# A nanobody against peptide deformylase

Target, peptide deformylase: MSILEILYYPDKRLRTIADPVVAVSDDTNQIINDMFDTMYFKKGIGLAATQVNIHQQIIVIDLYKKNKQRLVFINPSITKKTGIISIPESCLSIPQIYEIVPRSEKITIQSLDQYGNKFEMEANNLLAICIQHEVDHLFGKLFIDHLSPLKIKKIHKKIKKLSKTFKKNQFPL

Starting nanobody, numbered sequentially along its chain: QVQLQESGGGLVQAGGSLRLSCAVSGITVSDNVFYWYRQAPGKQRELVAIITGDDSKGYADSAKGRFTISRDNTKNTVYLQMDNLKPEDTAVYYCNANHRNAYYWGQGTQVTVSS

Predicted starting complex, target first:
Amino acid sequence: MSILEILYYPDKRLRTIADPVVAVSDDTNQIINDMFDTMYFKKGIGLAATQVNIHQQIIVIDLYKKNKQRLVFINPSITKKTGIISIPESCLSIPQIYEIVPRSEKITIQSLDQYGNKFEMEANNLLAICIQHEVDHLFGKLFIDHLSPLKIKKIHKKIKKLSKTFKKNQFPL
Amino acid sequence: QVQLQESGGGLVQAGGSLRLSCAVSGITVSDNVFYWYRQAPGKQRELVAIITGDDSKGYADSAKGRFTISRDNTKNTVYLQMDNLKPEDTAVYYCNANHRNAYYWGQGTQVTVSS
């Protein structure tokens, strides 16, 4: 039951490429639980270990208030992508920035569960978007990386203003 | 209180089929993630299948292509259809739910596949 520190853009550690988990252990499960606690505290629906400065390939997801979809993906690999869907995305590491990003509508993902068991899943729509978003984090990619240079300039300006607000003890998310 | 009750196990010859049921009370199958796990004697419990609230489905390699997870929202029941059963599928099968940061387990149902 620990709240981990979230890294905020443009922190360079968000660009670190995560290492595969060699063996799922009690330490791995402690990280998973801390990531869920952090995600819930910050009111997110997904979190990648990179965002909490843990450079292991671990993702946790729990969609929306009604969703009791506590999902764990370890060493995830997206093996198939079909369709195109665009909705506004946000990120716990880039607070108050909302941008439309194109994603694959349907994906096939291979992963380990929290016990180290291999599985393959077909995910659609919001779950597919969330998985792609979180997998990008493990490889040092952020959702804003797909935006035009003009939009990036506007976002950097917003981030500067938000950084000053955080120094005034404003609730970040 | 959340309760999971498995049924549908039994003795079947290799190549046969069984359908396991997990009757759910206290939570709705449409709003929660459900798992099937199995445990053979002397082995660790292993994942078989997963179904999400938005009907995404995942399978372990050992189950892919032979087993199908599904649910019936009107009966509040989760199913595991097991086809082309093999002796190595012999195990106690458990239904498992993920609800509000807790996992709930059924008591299990024995599946025995004879050669």

Every structure and outcome here was predicted by computer, and none has been tested experimentally.

## CDR3 and CDR1 at the target's loop

We begin in CDR3 with R100N. The binder's Arg100 lay against the target's Lys68, one positive charge beside another. Of the two, the starting design and this candidate, neither was the better predicted binder. Asn100 removed the like-charge pairing and hydrogen-bonded to the target's Asn67, but that may only have made up for the lost packing.

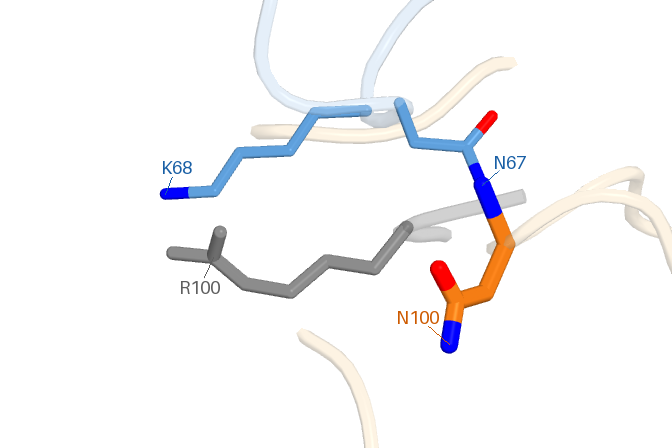
R100N beside the target's Asn67 and Lys68, with the old side chain gray, the new one orange and target residues blue. Here and below, any dashes link polar atoms that lie close in one sampled model; the text counts only contacts that most of the models share.

Next came V33I in CDR1, where valine packed against the target's Gln69 and Leu71. Following this mutation, the target was predicted to be bound about as well as before. Isoleucine reached the same residues, so its extra carbon apparently found nothing new, and the starting design stayed.

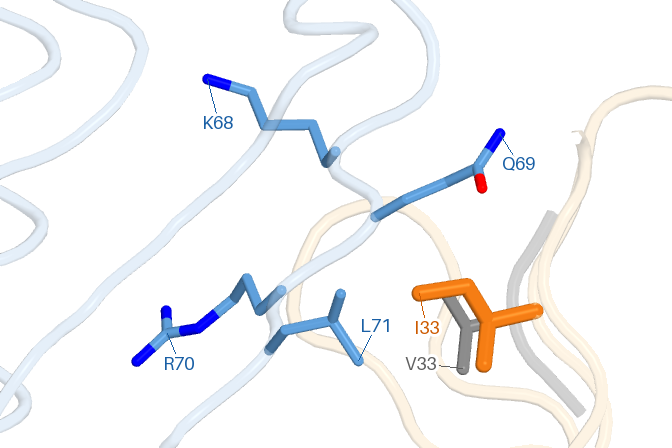
V33I with the target's Lys68, Gln69, Arg70 and Leu71.

## The strand edge and its surroundings

Then we looked at K57Y with Y59F. In CDR2, Lys57 and Tyr59 formed backbone-to-backbone hydrogen bonds with the target's Glu122 and Glu120, respectively, along a strand. The predicted call was reduced binding. Both bonds survived, Tyr57 packed on Glu122, and the binder's Arg100 gained a backbone bond to Asn67. Losing a positive charge near glutamates, or the tyrosine hydroxyl, might have mattered, but the contacts did not show why.

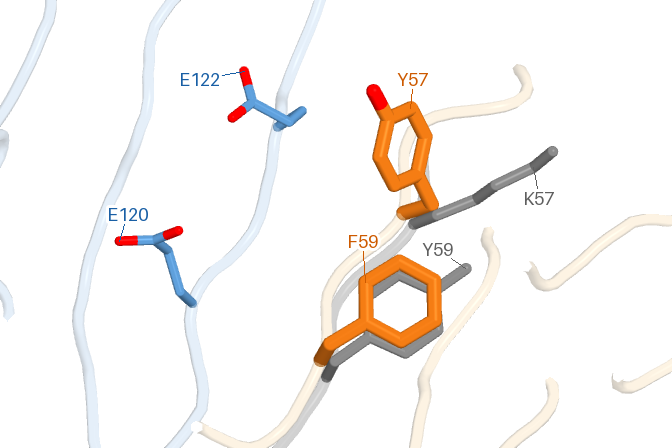
K57Y and Y59F opposite the target's Glu120 and Glu122.

Another candidate combined T52L, K57Y and Y59W, changing the same strand-pairing residues and a threonine that rested on the target's Leu71. Between this and the starting design, the predictions preferred the start. Leu52 moved to the target's Leu127, and the new rings packed on the glutamates, but the pose shifted. Despite new hydrogen bonds, packing on the target's Leu71, Tyr115 and Asn117 was lost, and the binder's Asp61 approached the like-charged Glu120. The added bulk probably displaced the nanobody.

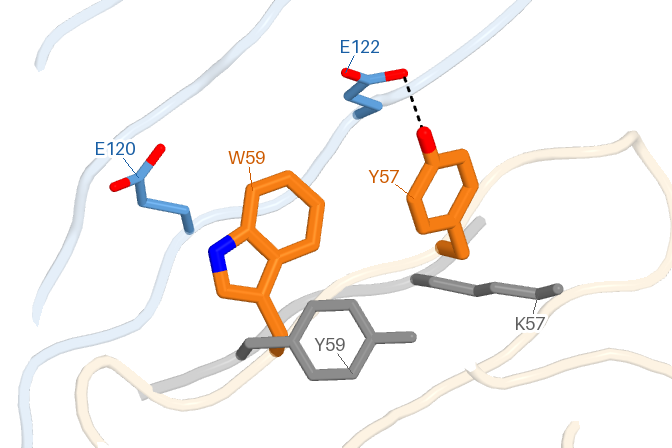
Y59W and K57Y with the target's Glu120 and Glu122.

Over in CDR3, Y103Q replaced a tyrosine that leaned on the target's Gln114. With this mutation, predicted binding stayed about level. Gln103 hydrogen-bonded to the target's Tyr115, seemingly an even trade, and the starting design remained the best design so far.

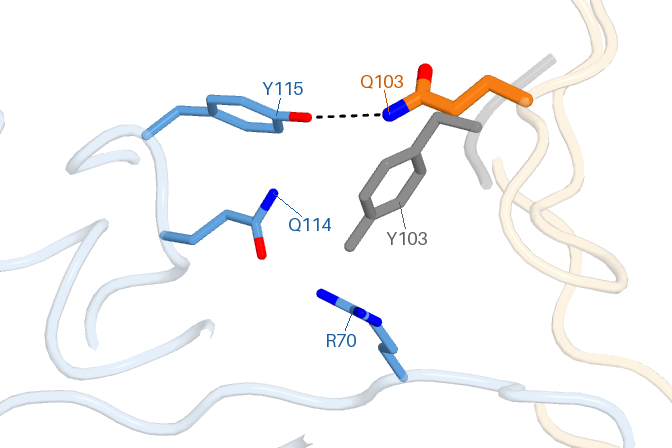
Y103Q near the target's Arg70, Gln114 and Tyr115.

## Around the target's Tyr64 and Asn67

Now consider G53P, H99D and R100N together. Gly53 in CDR2 only grazed the target's Gln69, His99 had no stable partner, and Arg100 sat against Lys68. The computed verdict was improved binding, and all three mutations were carried forward.

Pro53 packed on the target's Tyr64, Asn100 paired its backbone with that of Asn67, and Asp99 brushed Asn67 and Gln69. The binder's Asp54 now hydrogen-bonded to Tyr64, while its Asn32 and Val33 added packing and a backbone bond to Gln69, although Thr52 slipped off Leu71. Proline may have stiffened CDR2, and aspartate may have suited this lysine-rich target loop. R100N alone had been neutral, but no single mutation could be credited.

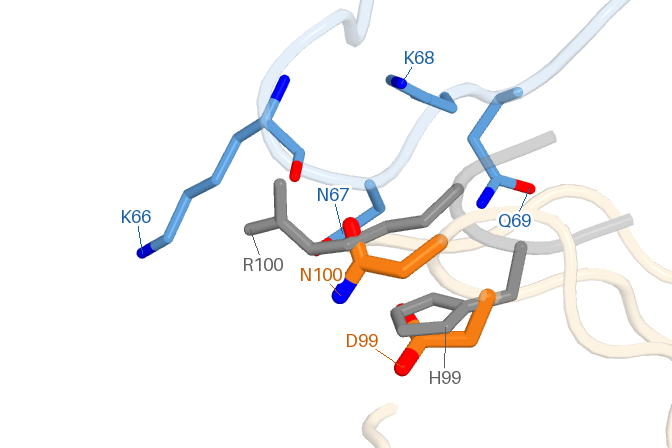
R100N and H99D along the target's Lys66, Asn67, Lys68 and Gln69.

D99T then changed that aspartate, with its light touch on Asn67 and Gln69. Of the two designs, the best so far remained the better predicted binder. Thr99 gained a hydrogen bond to the backbone of Asn67, but the binder's Asp54 lost its bond to Tyr64, and Asn98 its backbone bond to Gln69. Aspartate perhaps helped position the loops, or complemented nearby positive charge.

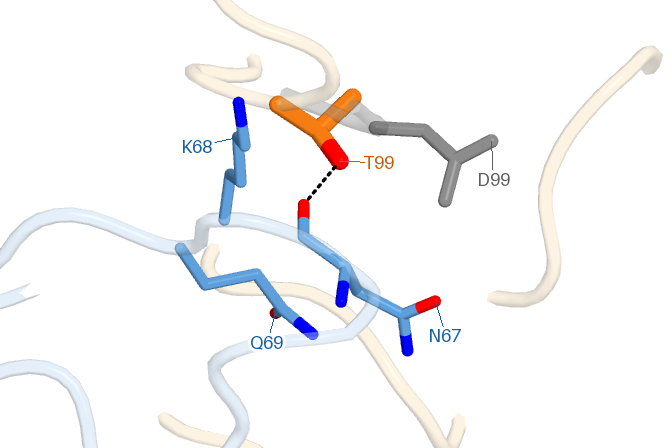
D99T beside the target's Asn67, Lys68 and Gln69.

P53R with N100Y replaced the proline on the target's Tyr64 and the asparagine paired with Asn67. Following these mutations, the target was expected to be bound far worse. No reliable pose emerged, so there were no new contacts to interpret. Either large side chain could have crowded the loop, and arginine also brought positive charge toward its lysines.

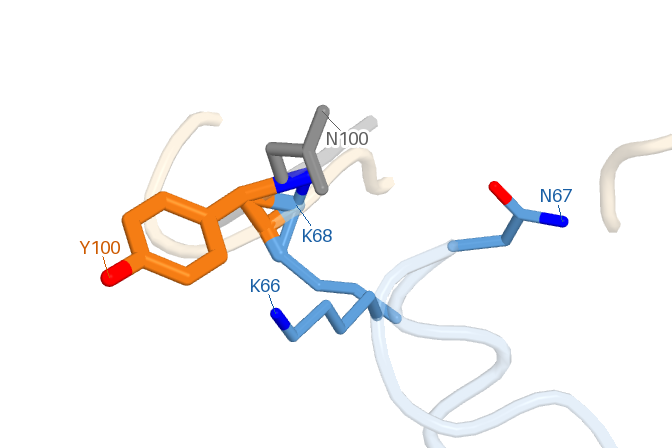
N100Y with the target's Lys66, Asn67 and Lys68.

We next looked at T52V, K57Y and N100K. Thr52 lightly touched the target's Tyr64, Leu71 and Leu127, while Lys57 and Asn100 made backbone bonds to Glu122 and Asn67. The prediction was a large drop in binding. Val52 packed on Leu71, and Tyr57 added packing and a hydrogen bond to Glu122, but Lys100 gave up the Asn67 bond and just brushed Lys68. That lost bond and the return of like charges were plausible causes, though neither was isolated.

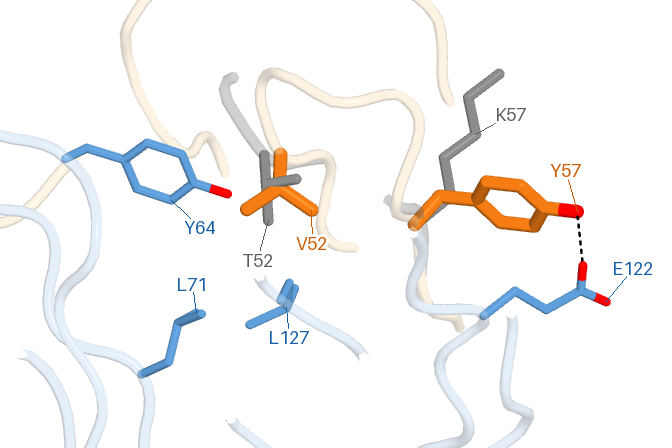
K57Y and T52V among the target's Tyr64, Leu71, Glu122 and Leu127.

## CDR2 and the neighboring loops

Y59K changed only the tyrosine whose backbone paired with the target's Glu120. The better predicted binder of the two was the design that kept tyrosine. Lys59 preserved the backbone bond but formed no salt bridge with the glutamate. The contacts did not explain the loss; perhaps tyrosine supported the strand's shape.

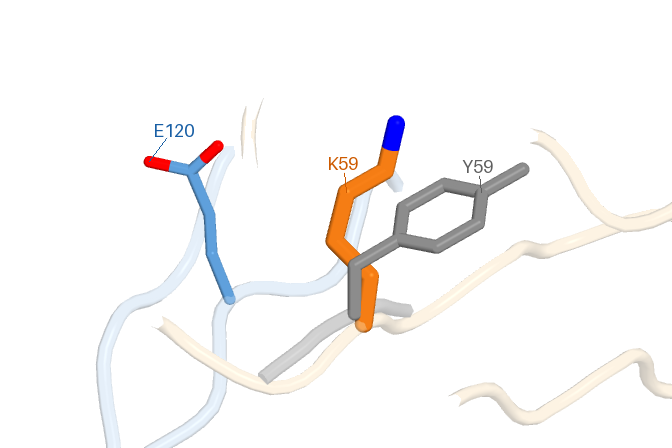
Y59K opposite the target's Glu120.

T52V returned with N100M, replacing the threonine that skimmed the target's Tyr64, Leu71 and Leu127 and the asparagine bonded to Asn67. After these mutations, modelled binding was weaker. Val52 packed on Leu71 and Met100 on the target's Arg70, but the Asn67 backbone bond disappeared, as did the binder's Asp54 bond to Tyr64. Hydrophobic contact apparently did not repay those losses.

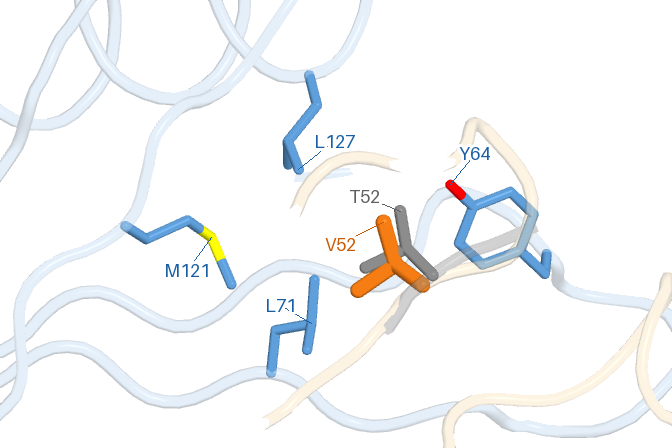
T52V with the target's Tyr64, Leu71, Met121 and Leu127.

Then came V33E with D99P. Val33 packed on the target's Gln69 and Leu71 and made a backbone bond to Gln69, while Asp99 grazed Asn67 and Gln69. The call here was much weaker predicted binding. The candidate had no trustworthy pose. Glutamate may have buried a charge against leucine, and proline, which restricts the backbone and lacks an amide hydrogen, may have distorted CDR3.

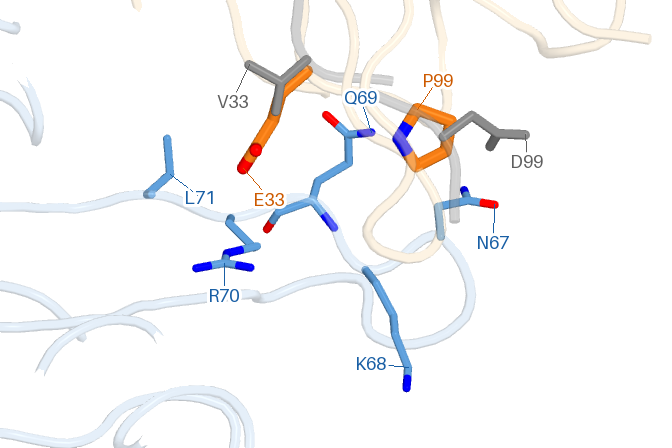
V33E and D99P along the target's stretch from Asn67 to Leu71.

T52E, D55R and G58L all changed lightly engaged CDR2 residues. Thr52 lay near the target's Tyr64, Leu71 and Leu127, Asp55 near Asn124, and Gly58 near Glu120 and Met121. Of the two designs, the best so far was by a wide margin the better predicted binder. The candidate could not be placed with confidence. A charge among hydrophobic residues, a charge reversal and new bulk at the strand pairing were all possible reasons.

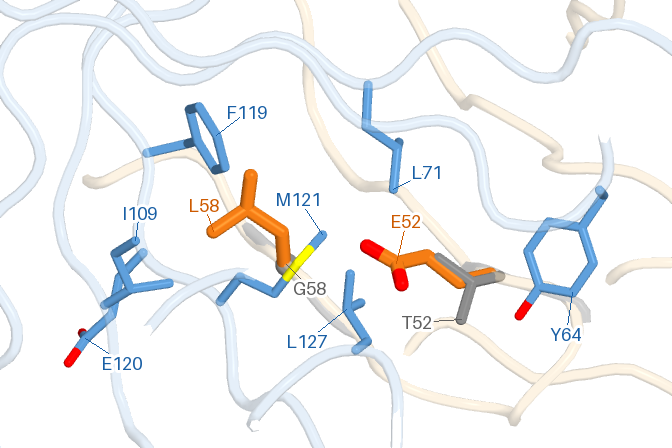
T52E and G58L, laid onto the earlier design's pose, near the target's Tyr64, Leu71, Phe119, Met121 and Leu127.

## The Tyr64 patch and the interface rim

V33I was tried again, now that Val33 had a backbone bond to the target's Gln69 as well as packing on Gln69 and Leu71. Following the mutation, the target was predicted to be bound better, and this became the best design so far. Ile33 kept those contacts and reached the target's Tyr64, while the binder's Thr52 settled back on Leu71. The earlier mutations had probably brought this patch within reach of the extra carbon, so a once neutral change now helped.

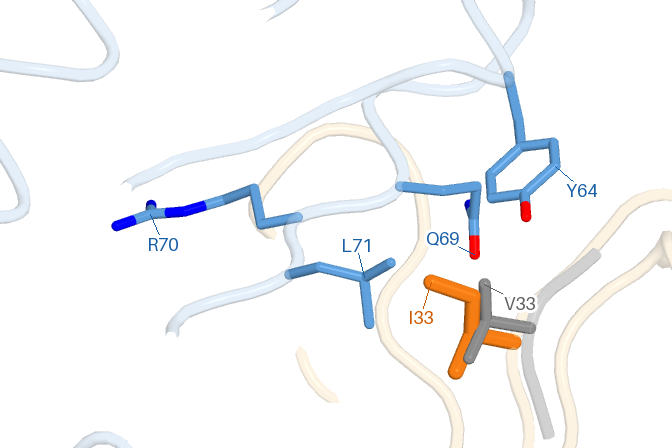
V33I against the target's Tyr64, Gln69, Arg70 and Leu71.

We then looked at P53F, replacing the proline that rested on the target's Tyr64. The computed call was reduced binding. Phe53 packed instead on the target's Leu63, Lys65 and Gln69, and other contacts appeared with Lys66, Asn67 and Lys68. But the binder's Asp54 lost its bond to Tyr64, and Asn100 its backbone pairing with Asn67. The larger ring seemed to rearrange the fit at the expense of more useful bonds.

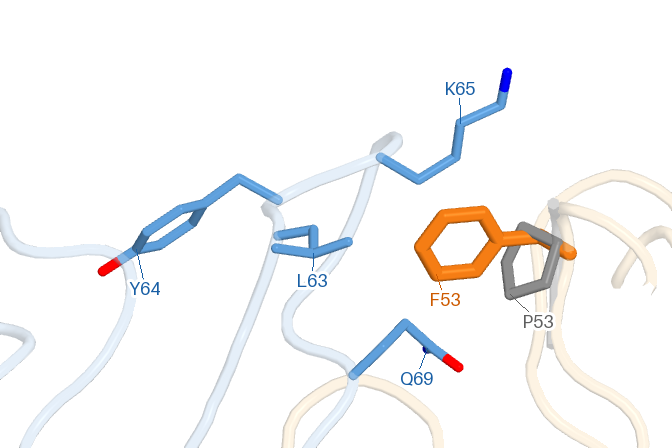
P53F among the target's Leu63, Tyr64, Lys65 and Gln69.

N101G was paired with Y103Q in CDR3. Asn101 hydrogen-bonded to the target's Arg70, and Tyr103 made only glancing contact with Gln114 and Tyr115. Of the two designs, this candidate was the better predicted binder, and both mutations were kept. Gly101 had no lasting target contact, while Gln103 hydrogen-bonded to Tyr115. The binder's Ile50 gained packing on Phe119, and its Tyr37 left Tyr115. Glycine may have let the loop relax, but Y103Q had been tested alone only in the starting design, where it was neutral, so the credit remained shared.

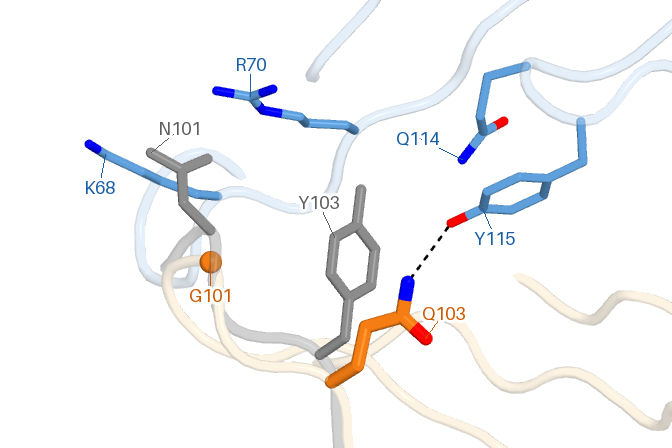
Y103Q and N101G near the target's Lys68, Arg70, Gln114 and Tyr115.

D54N, G58L and N100S came together. Asp54 hydrogen-bonded to the target's Tyr64, Gly58 skimmed Glu120 and Met121, and Asn100 both packed on Asn67 and paired with its backbone. Following these mutations, predicted binding was far worse, and no dependable pose was found. Both candidates carrying G58L had fared this way, suggesting little room beside the strand, although each had other mutations that could have been responsible.

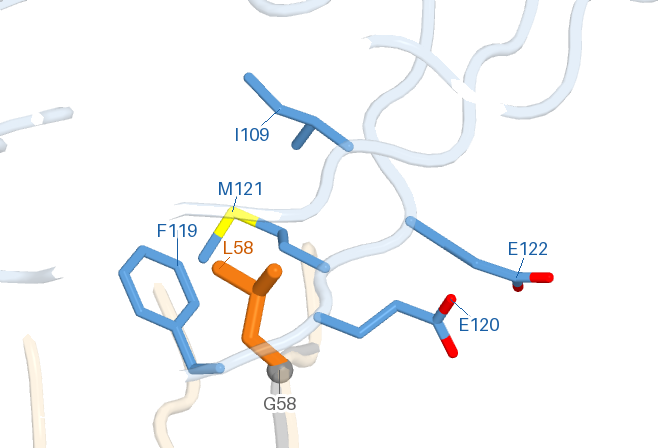
G58L, laid onto the earlier design's pose, near the target's Ile109, Phe119, Glu120, Met121 and Glu122.

## The whole interface

The best design overall carried V33I, G53P, H99D, R100N, N101G and Y103Q. It was predicted to bind far better than the start, with a confidently modelled interface.

Final sequence: QVQLQESGGGLVQAGGSLRLSCAVSGITVSDNIFYWYRQAPGKQRELVAIITPDDSKGYADSAKGRFTISRDNTKNTVYLQMDNLKPEDTAVYYCNANDNGAQYWGQGTQVTVSS

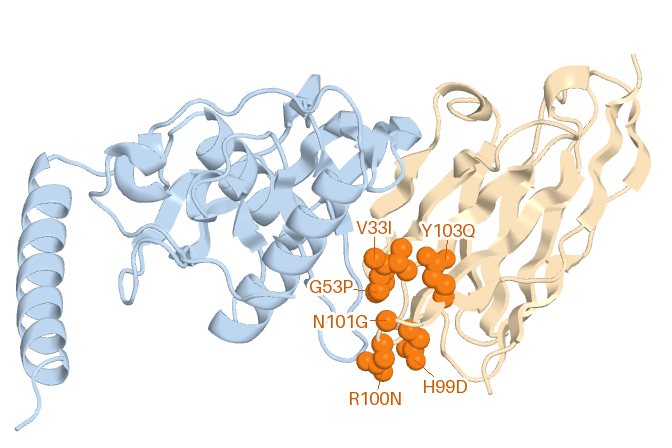
The final complex, with the target pale blue, the binder pale orange and side chains that differ from the start shown as orange spheres.

So what did this target want? Along its strand, the predictions favored backbone pairing from the binder's Lys57 and Tyr59 to Glu122 and Glu120, with glycine retained between them. The binder's hydrophobic Leu47 and Ile50 covered the target's Phe119 and Met121, and its Asp61 and Lys64 formed salt bridges with Lys118 and Glu120, though these four binder residues were never varied.

Around the target's Tyr64, Gln69 and Leu71, the predictions favored a compact fit: hydrophobic isoleucine at binder position 33, small threonine at 52, proline at 53 and a hydrogen-bonding aspartate at 54. In CDR3, they favored short polar residues, with Asn98 bonded to the target's Gln69, aspartate at 99 and Asn100 paired with Asn67. Glycine at 101 and a glutamine at 103 reaching the target's Tyr115 completed the set.

The predictions argued against bulk at binder position 53 and against replacing Tyr59 with lysine. More tentatively, since these came in combinations, they disfavored charge at 33 or 52, tyrosine at 57, leucine at 58 and long side chains at 100. Above all, they favored preserving the hydrogen bonds to the target's Tyr64, Asn67 and Gln69 over adding contacts at their expense.